# Fitting a nanobody to an EthD domain-containing protein

The nanobody covers a surface where a helical stretch of its target, an EthD domain-containing protein from Sphingomonadales, lies beside a β-strand. All structures and effects described here come from computation, not experiment.

Target sequence: MKVMILLKRKAGMSHADFVDHYENSHVVLAHRYLGHLFVDYRRNYPLPVLEQVGEEPNPAVADSPFDAITEIWLEDHAAWLEMQRIIADPVIGKIFMDDEEHFLDRPSLRIFPCHEVHSQAERAS

Starting nanobody: QVQLVESGGGLVQTGDSLRLSCAASGRTSSIGIMGWFRQAPGKERELVAAINWFTGSTYYADFAKGRFTISRDNAKNMLYLRMSSLKPEDTAVYYCAAGGGSKPTTNPRYYHYWGQGTQVTVSS

Here is the predicted structure of the unmutated complex.
Amino acid sequence: MKVMILLKRKAGMSHADFVDHYENSHVVLAHRYLGHLFVDYRRNYPLPVLEQVGEEPNPAVADSPFDAITEIWLEDHAAWLEMQRIIADPVIGKIFMDDEEHFLDRPSLRIFPCHEVHSQAERAS
Amino acid sequence: QVQLVESGGGLVQTGDSLRLSCAASGRTSSIGIMGWFRQAPGKERELVAAINWFTGSTYYADFAKGRFTISRDNAKNMLYLRMSSLKPEDTAVYYCAAGGGSKPTTNPRYYHYWGQGTQVTVSS
Repeated sequence: MKVMILLKRKAGMSHADFVDHYENSHVVLAHRYLGHLFVDYRRNYPLPVLEQVGEEPNPAVADSPFDAITEIWLEDHAAWLEMQRIIADPVIGKIFMDDEEHFLDRPSLRIFPCHEVHSQAERAS
Repeated sequence: QVQLVESGGGLVQTGDSLRLSCAASGRTSSIGIMGWFRQAPGKERELVAAINWFTGSTYYADFAKGRFTISRDNAKNMLYLRMSSLKPEDTAVYYCAAGGGSKPTTNPRYYHYWGQGTQVTVSS
């Protein structure tokens, strides 16, 4: 089971400072309290937006709506429910909320549990 | 971003013990799990043991339980595998691996960084 999280940086924060806080503070908290559920955990920081492949980045679209796209793989739906239970704990939830206030625009946070579909290479003959 | 270098492989006799080491360097904040895989000639790469990099919680394949011990030293960014009661069947190239999650998985696709491997040969 895959979970996608879309994140926008806190107003007035540089993208570089956003990345630094995410990788050095928030990721540490995620591993401490949730990492035992994560089959994989990836943070993707979008590069300059292209309108078409092979073109130079367009400055008019360089203001991406999100600063990070995070991917989490969980073993199953039970792991997803357990993740939610851990975050709902008043003590742990406050730890995450307080850290998020340092670097996120929290109202714009979007969390998508996903059905992941894989292409089958052997069907290419 | 993360480099892994194994050491400690070699030729040993059945019943011997051997300790493998793996040094991690680079952006080690990306590491959530570390583990050892092995690959014998003509066989698929298989998980031997894994350790949650943050909690120290361990996982062992059935063939390793009771004989192998995985451990870590976070201050030195070192991973270890102590192998005891070695058998000819343990002959393989042993790989250090690291991934971004912390849940052990036997699927190599979730381990993004790999060492070059160290040969372990167990003679009868």

Numbering runs sequentially along each chain, without an antibody scheme. In the binder's CDR3 loop, Ser102 and Lys103 form backbone hydrogen bonds with target Gly35 and Phe38, while Tyr110 and His112 rest on the strand. In CDR2, Phe54 leans on the helix. Each variant is made from, and compared with, the best design so far, called the template.

## The strand and the loops facing it

Q: How does T55G/H112N compare with the template in predicted affinity?

A: It falls short. Binder Thr55 has no lasting contact, but His112 lies against target Asp40 and hydrogen-bonds to it. The variant cannot be placed reliably. The shorter asparagine may miss Asp40, or glycine may loosen CDR2.

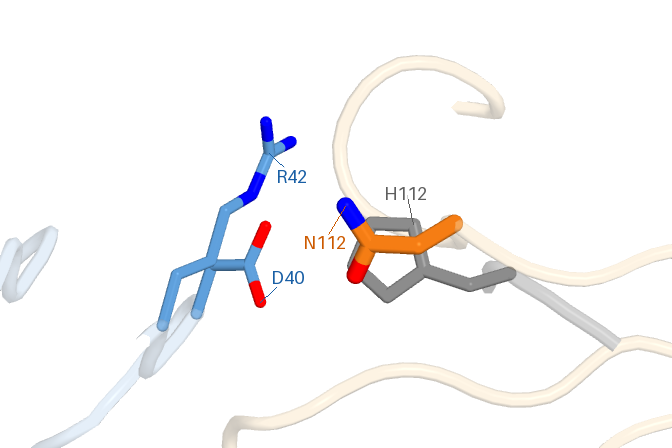
H112N beside target Asp40 and Arg42, with the old side chain gray, the new one orange and target residues blue. Here and below, any dashes link polar atoms that lie close in one sampled model; only those that persist from model to model count as bonds in the text.

Q: What does R109Y/Y110L do to modelled affinity?

A: It lowers it sharply. Binder Arg109 hydrogen-bonds to target His118, and Tyr110 covers target Val39, Asp40 and Trp73. No clear binding mode remains, perhaps because the arginine's bond is lost or because leucine cannot replace a broad ring.

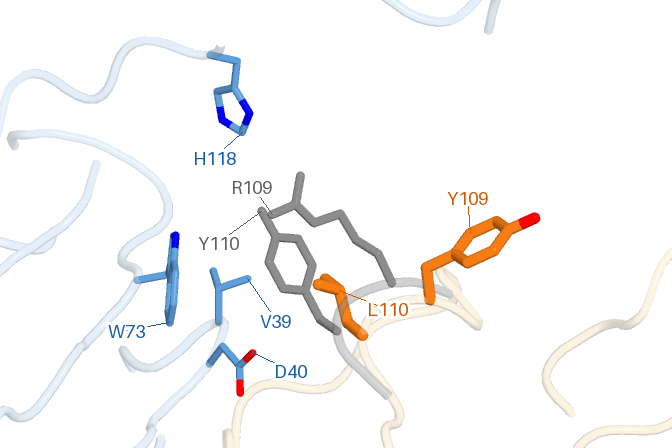
R109Y/Y110L with target Val39, Asp40, Trp73 and His118.

Q: Is I31N/G101H predicted to bind more weakly or more strongly?

A: Much more weakly, with no dependable placement. Binder Ile31 only grazes target His31, while Gly101 skims that residue and target Phe38 through Tyr41. Histidine probably lacks room there, though I31N may contribute.

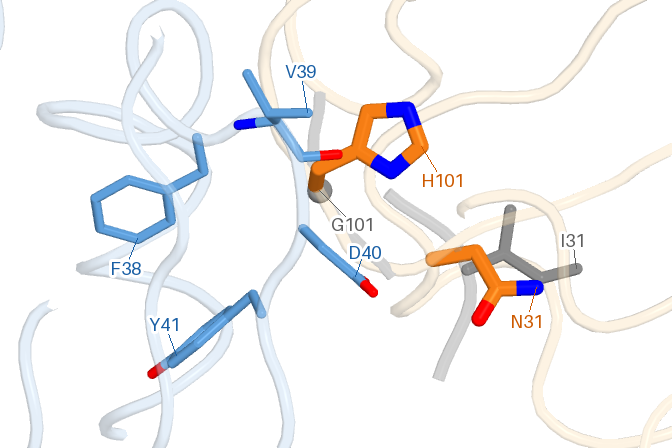
I31N/G101H laid onto the template's pose, with target Phe38, Val39, Asp40 and Tyr41.

Q: Does R27L/K103W reduce predicted affinity?

A: Yes, it seems to fall, and the pose becomes uncertain. Binder Arg27 just reaches target Glu23, whereas Lys103 lies along target Leu37 and Val39 and forms a salt bridge with Glu75. Both mutations remove a positive charge near a glutamate, a plausible cost.

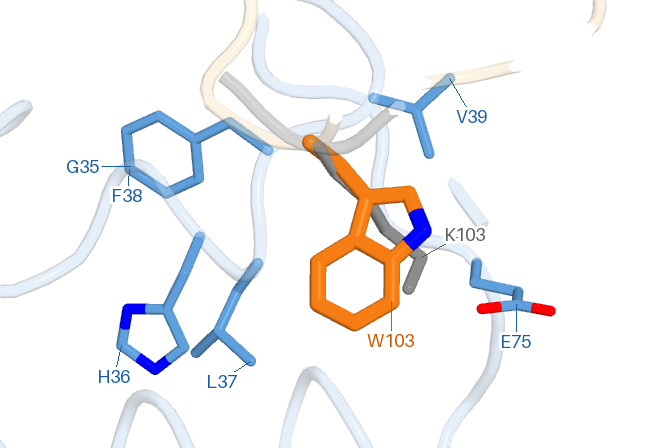
K103W laid onto the template's pose, with target Gly35 through Val39 and Glu75.

Q: How does S29R/G101M measure up in computed affinity?

A: It falls far below the template, without a convincing pose. Binder Ser29 lightly touches target Glu23 and Val27, and Gly101 lies close to the strand. A long side chain could crowd either spot.

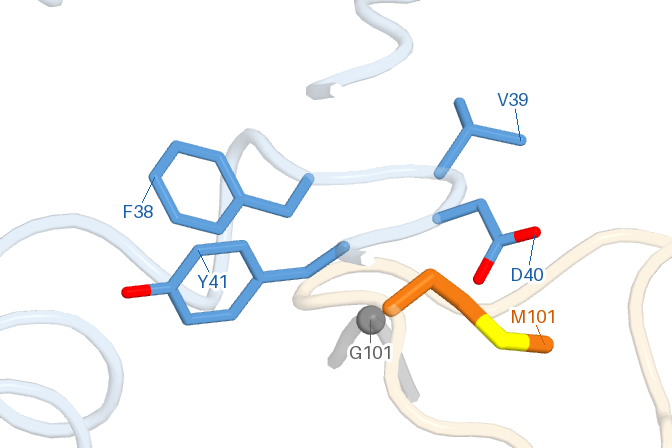
G101M laid onto the template's pose, with target Phe38 through Tyr41.

## The helix and the rim of the interface

Q: What effect does G32T have on predicted affinity?

A: It causes a large drop and leaves the placement unclear. Binder Gly32 merely brushes target His31, so lost contacts hardly explain this. Threonine's branched side chain may not fit, or CDR1 may need glycine's backbone freedom.

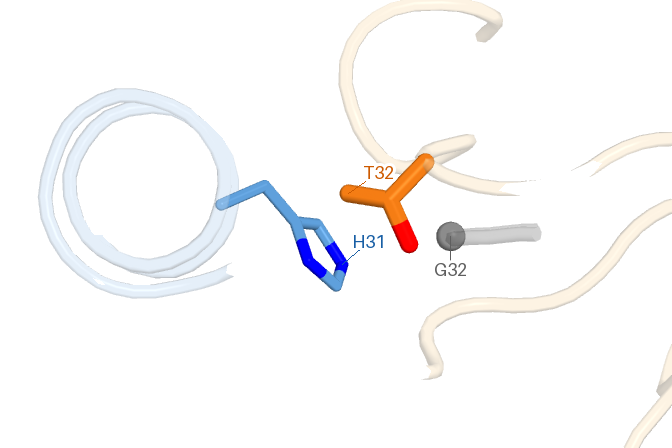
G32T next to target His31.

Q: Would F54L/G100I be expected to weaken binding or strengthen it?

A: Weaken it greatly, with no trustworthy pose. Binder Phe54 rests on target Val28 and His31, and Gly100 skims target His31, Asp40 and Tyr41. Leucine may cover the helix less well, or isoleucine may push CDR3 off the strand.

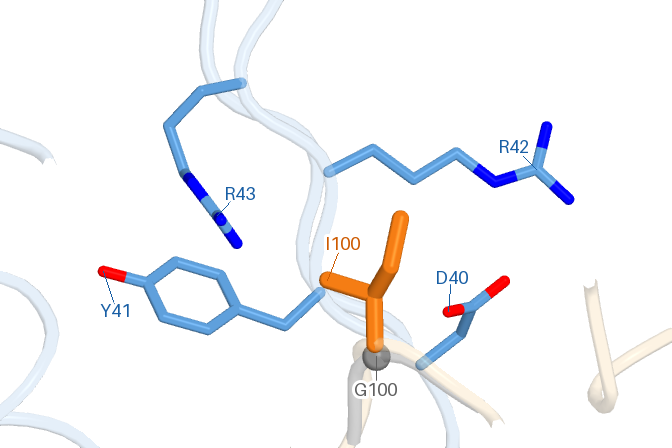
G100I laid onto the template's pose, with target Asp40 through Arg43.

Q: Does T55V/P108S reduce modelled affinity?

A: No, it seems to rise, and this variant becomes the template. Binder Thr55 has no stable partner, while the similarly shaped but nonpolar valine grazes target Arg32. Position 108 makes no regular contact as proline or serine. The new touch may help, but so might a more flexible CDR3.

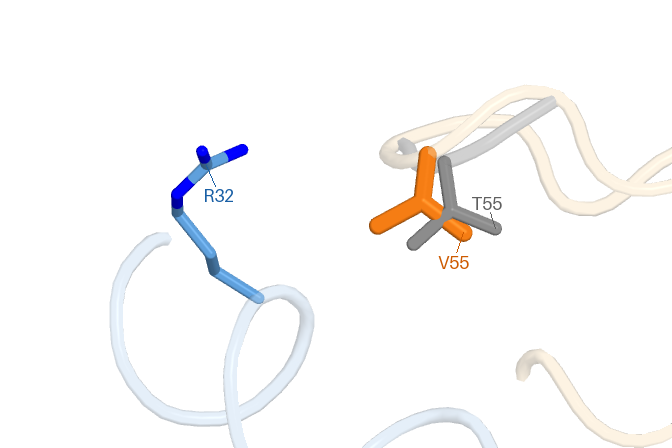
T55V beside target Arg32.

Q: Where does I31T/Y110L stand against the template in predicted affinity?

A: Below it, with an unresolved pose. Binder Ile31 has no persistent contact here, but Tyr110 covers target Val39, Asp40 and Trp73. A second loss involving Y110L suggests that the ring matters, although neither variant isolates it.

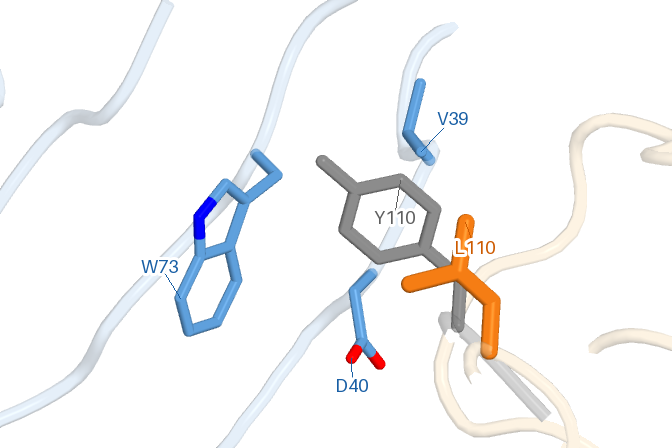
Y110L with target Val39, Asp40 and Trp73.

Q: What does N107D do to computed affinity?

A: It leaves it about the same, so the template stays. Neither asparagine nor aspartate at binder position 107 engages the target consistently, which may be why the added charge matters little.

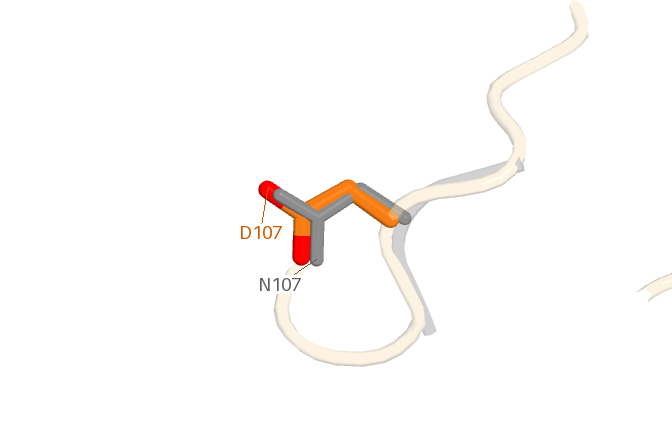
N107D, with no target residue near enough to draw.

## CDR1 and CDR3 across the site

Q: Is S30R/G101A predicted to be the weaker binder or the stronger?

A: Weaker by far, and it cannot be docked with confidence. Binder Ser30 grazes target Arg43, so arginine may meet charge repulsion. At binder position 101, even alanine's methyl group may crowd the strand.

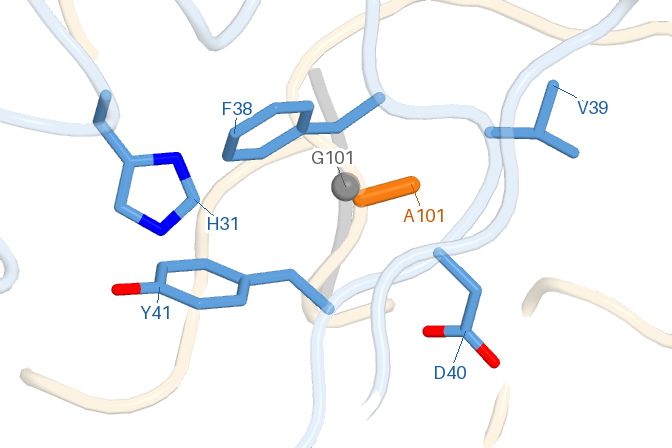
G101A laid onto the template's pose, with target His31 and Phe38 through Tyr41.

Q: Does I33V/N107D lower predicted affinity?

A: No, it appears to increase, and both mutations enter the template. Neither binder position holds a contact before or after, so contacts offer no explanation. Since N107D alone changes little, the smaller Val33 probably helps, by itself or with Asp107, perhaps by adjusting how CDR1 sits.

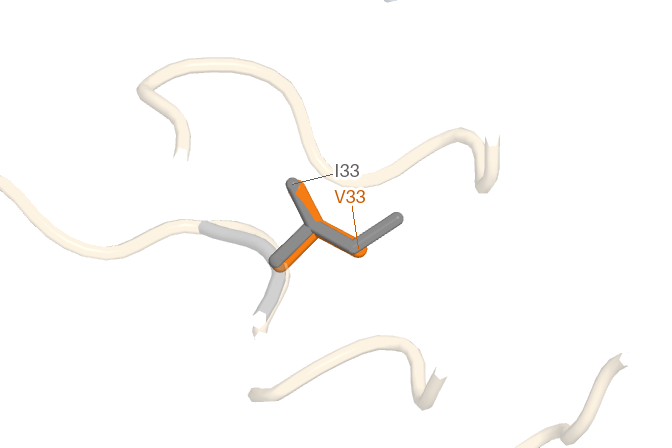
I33V, with no target residue close enough to show.

Q: How does S30E/G100A compare in modelled affinity?

A: It falls well short of the template, with no settled pose. Glutamate at binder position 30 could in principle pair with target Arg43, which Ser30 brushes. Alanine at position 100, however, may crowd target Asp40 and Tyr41. Either mutation could be responsible.

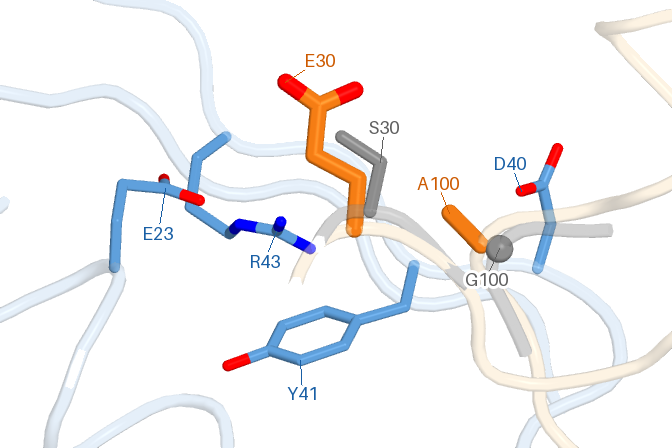
S30E/G100A with target Glu23, Asp40, Tyr41 and Arg43.

Q: What happens to predicted affinity with G100P/K103E?

A: It drops steeply, and no reliable complex emerges. Binder Lys103 pairs with target Glu75, so glutamate would turn attraction into repulsion. Proline may also distort CDR3 where Gly100 approaches the strand.

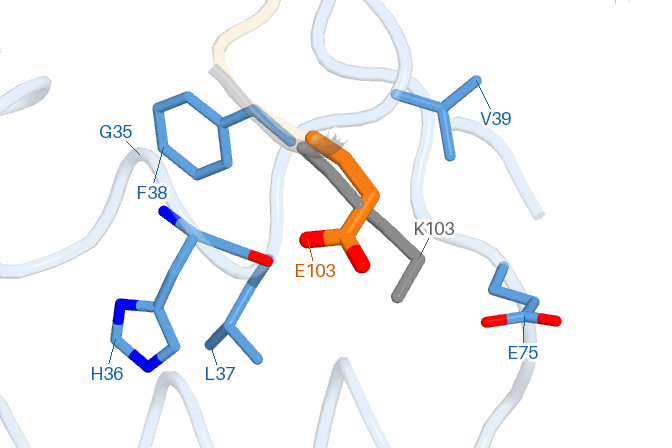
K103E laid onto the template's pose, with target Gly35 through Val39 and Glu75.

Q: Would I31R be expected to bind more weakly or more strongly?

A: Much more strongly, and it becomes the template. Binder Ile31 grazes target His31, yet Arg31 has no lasting contact at all. The gains appear nearby: binder Arg27 now presses against target Glu23, and Ser29 hydrogen-bonds to that glutamate and rests on target Val27. Arginine, which tolerates solvent well, may let CDR1 settle against the helix.

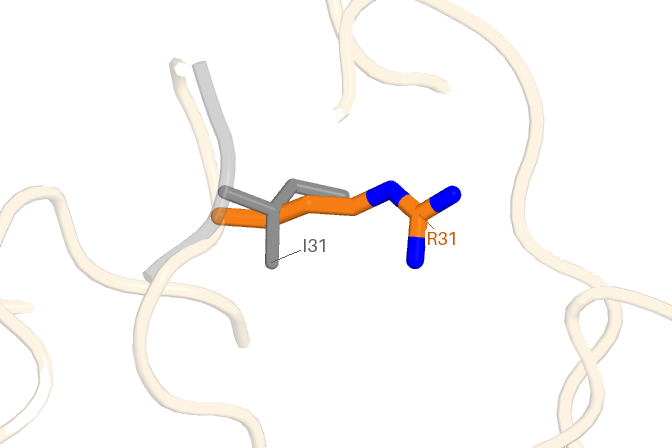
I31R, with no target residue within drawing distance.

Q: Does S29V/G101A reduce computed affinity?

A: Yes, severely, and the pose is lost to uncertainty. Binder Ser29 bonds to target Glu23 and, through backbone hydrogen bonds, to target His31 and Arg43. Valine has no hydroxyl to offer Glu23, and alanine again fills the apparently tight space at Gly101.

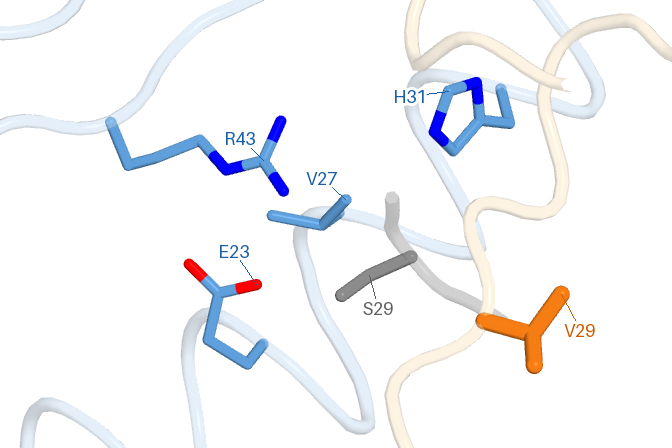
S29V laid onto the template's pose, with target Glu23, Val27, His31 and Arg43.

Q: How does F54Q/Y110R fare against the template in predicted affinity?

A: It falls far behind, with no credible placement. Binder Phe54 covers target Val28 and His31, and Tyr110 covers target Val39 and Asp40. Flexible polar side chains probably replace these rings poorly, even though arginine could pair with Asp40.

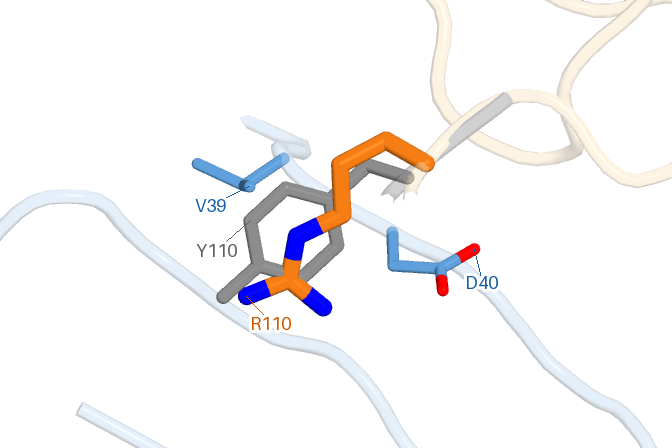
Y110R beside target Val39 and Asp40.

## The whole interface

The best design carries I31R/I33V/T55V/N107D/P108S and is predicted to bind far better than the starting nanobody. Its modelled interface, in which binder Val55 now rests against target Arg32, is moderately confident.

Final sequence: QVQLVESGGGLVQTGDSLRLSCAASGRTSSRGVMGWFRQAPGKERELVAAINWFVGSTYYADFAKGRFTISRDNAKNMLYLRMSSLKPEDTAVYYCAAGGGSKPTTDSRYYHYWGQGTQVTVSS

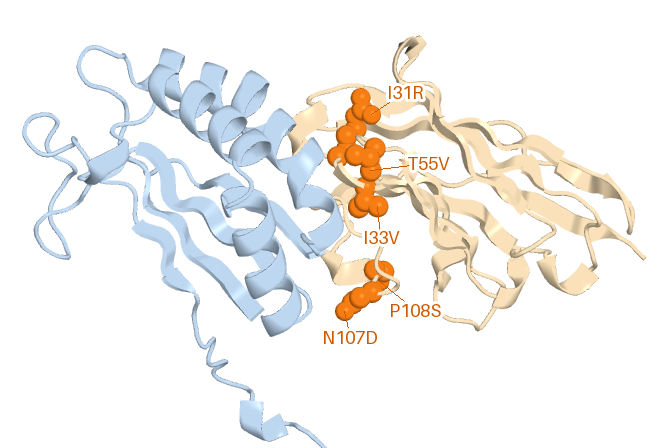
The final complex, with the target pale blue, the binder pale orange and side chains that differ from the start as orange spheres.

The predictions favor a CDR3 that lies close to the target. That means glycines at binder positions 100 and 101, backbone hydrogen bonds from Ser102 and Lys103 to target Gly35 and Phe38, and a positive side chain at 103 for target Glu75. Along the strand, they favor keeping aromatic Tyr110 over target Val39 and hydrogen-bonding His112 at target Asp40.

On the helix side, they favor binder Ser29's small hydroxyl and Arg27 beside target Glu23, Phe54's ring over target Val28 and His31, and possibly valine at 55. Binder Gly32 is best kept, and arginine at 31 appears to help indirectly.

Designs fare worse in the predictions when they add side chains at those three glycines, replace the aromatic rings or remove Lys103's positive charge. Of these warnings, only the one for Gly32 rests on a single mutation; the others are inferred from pairs.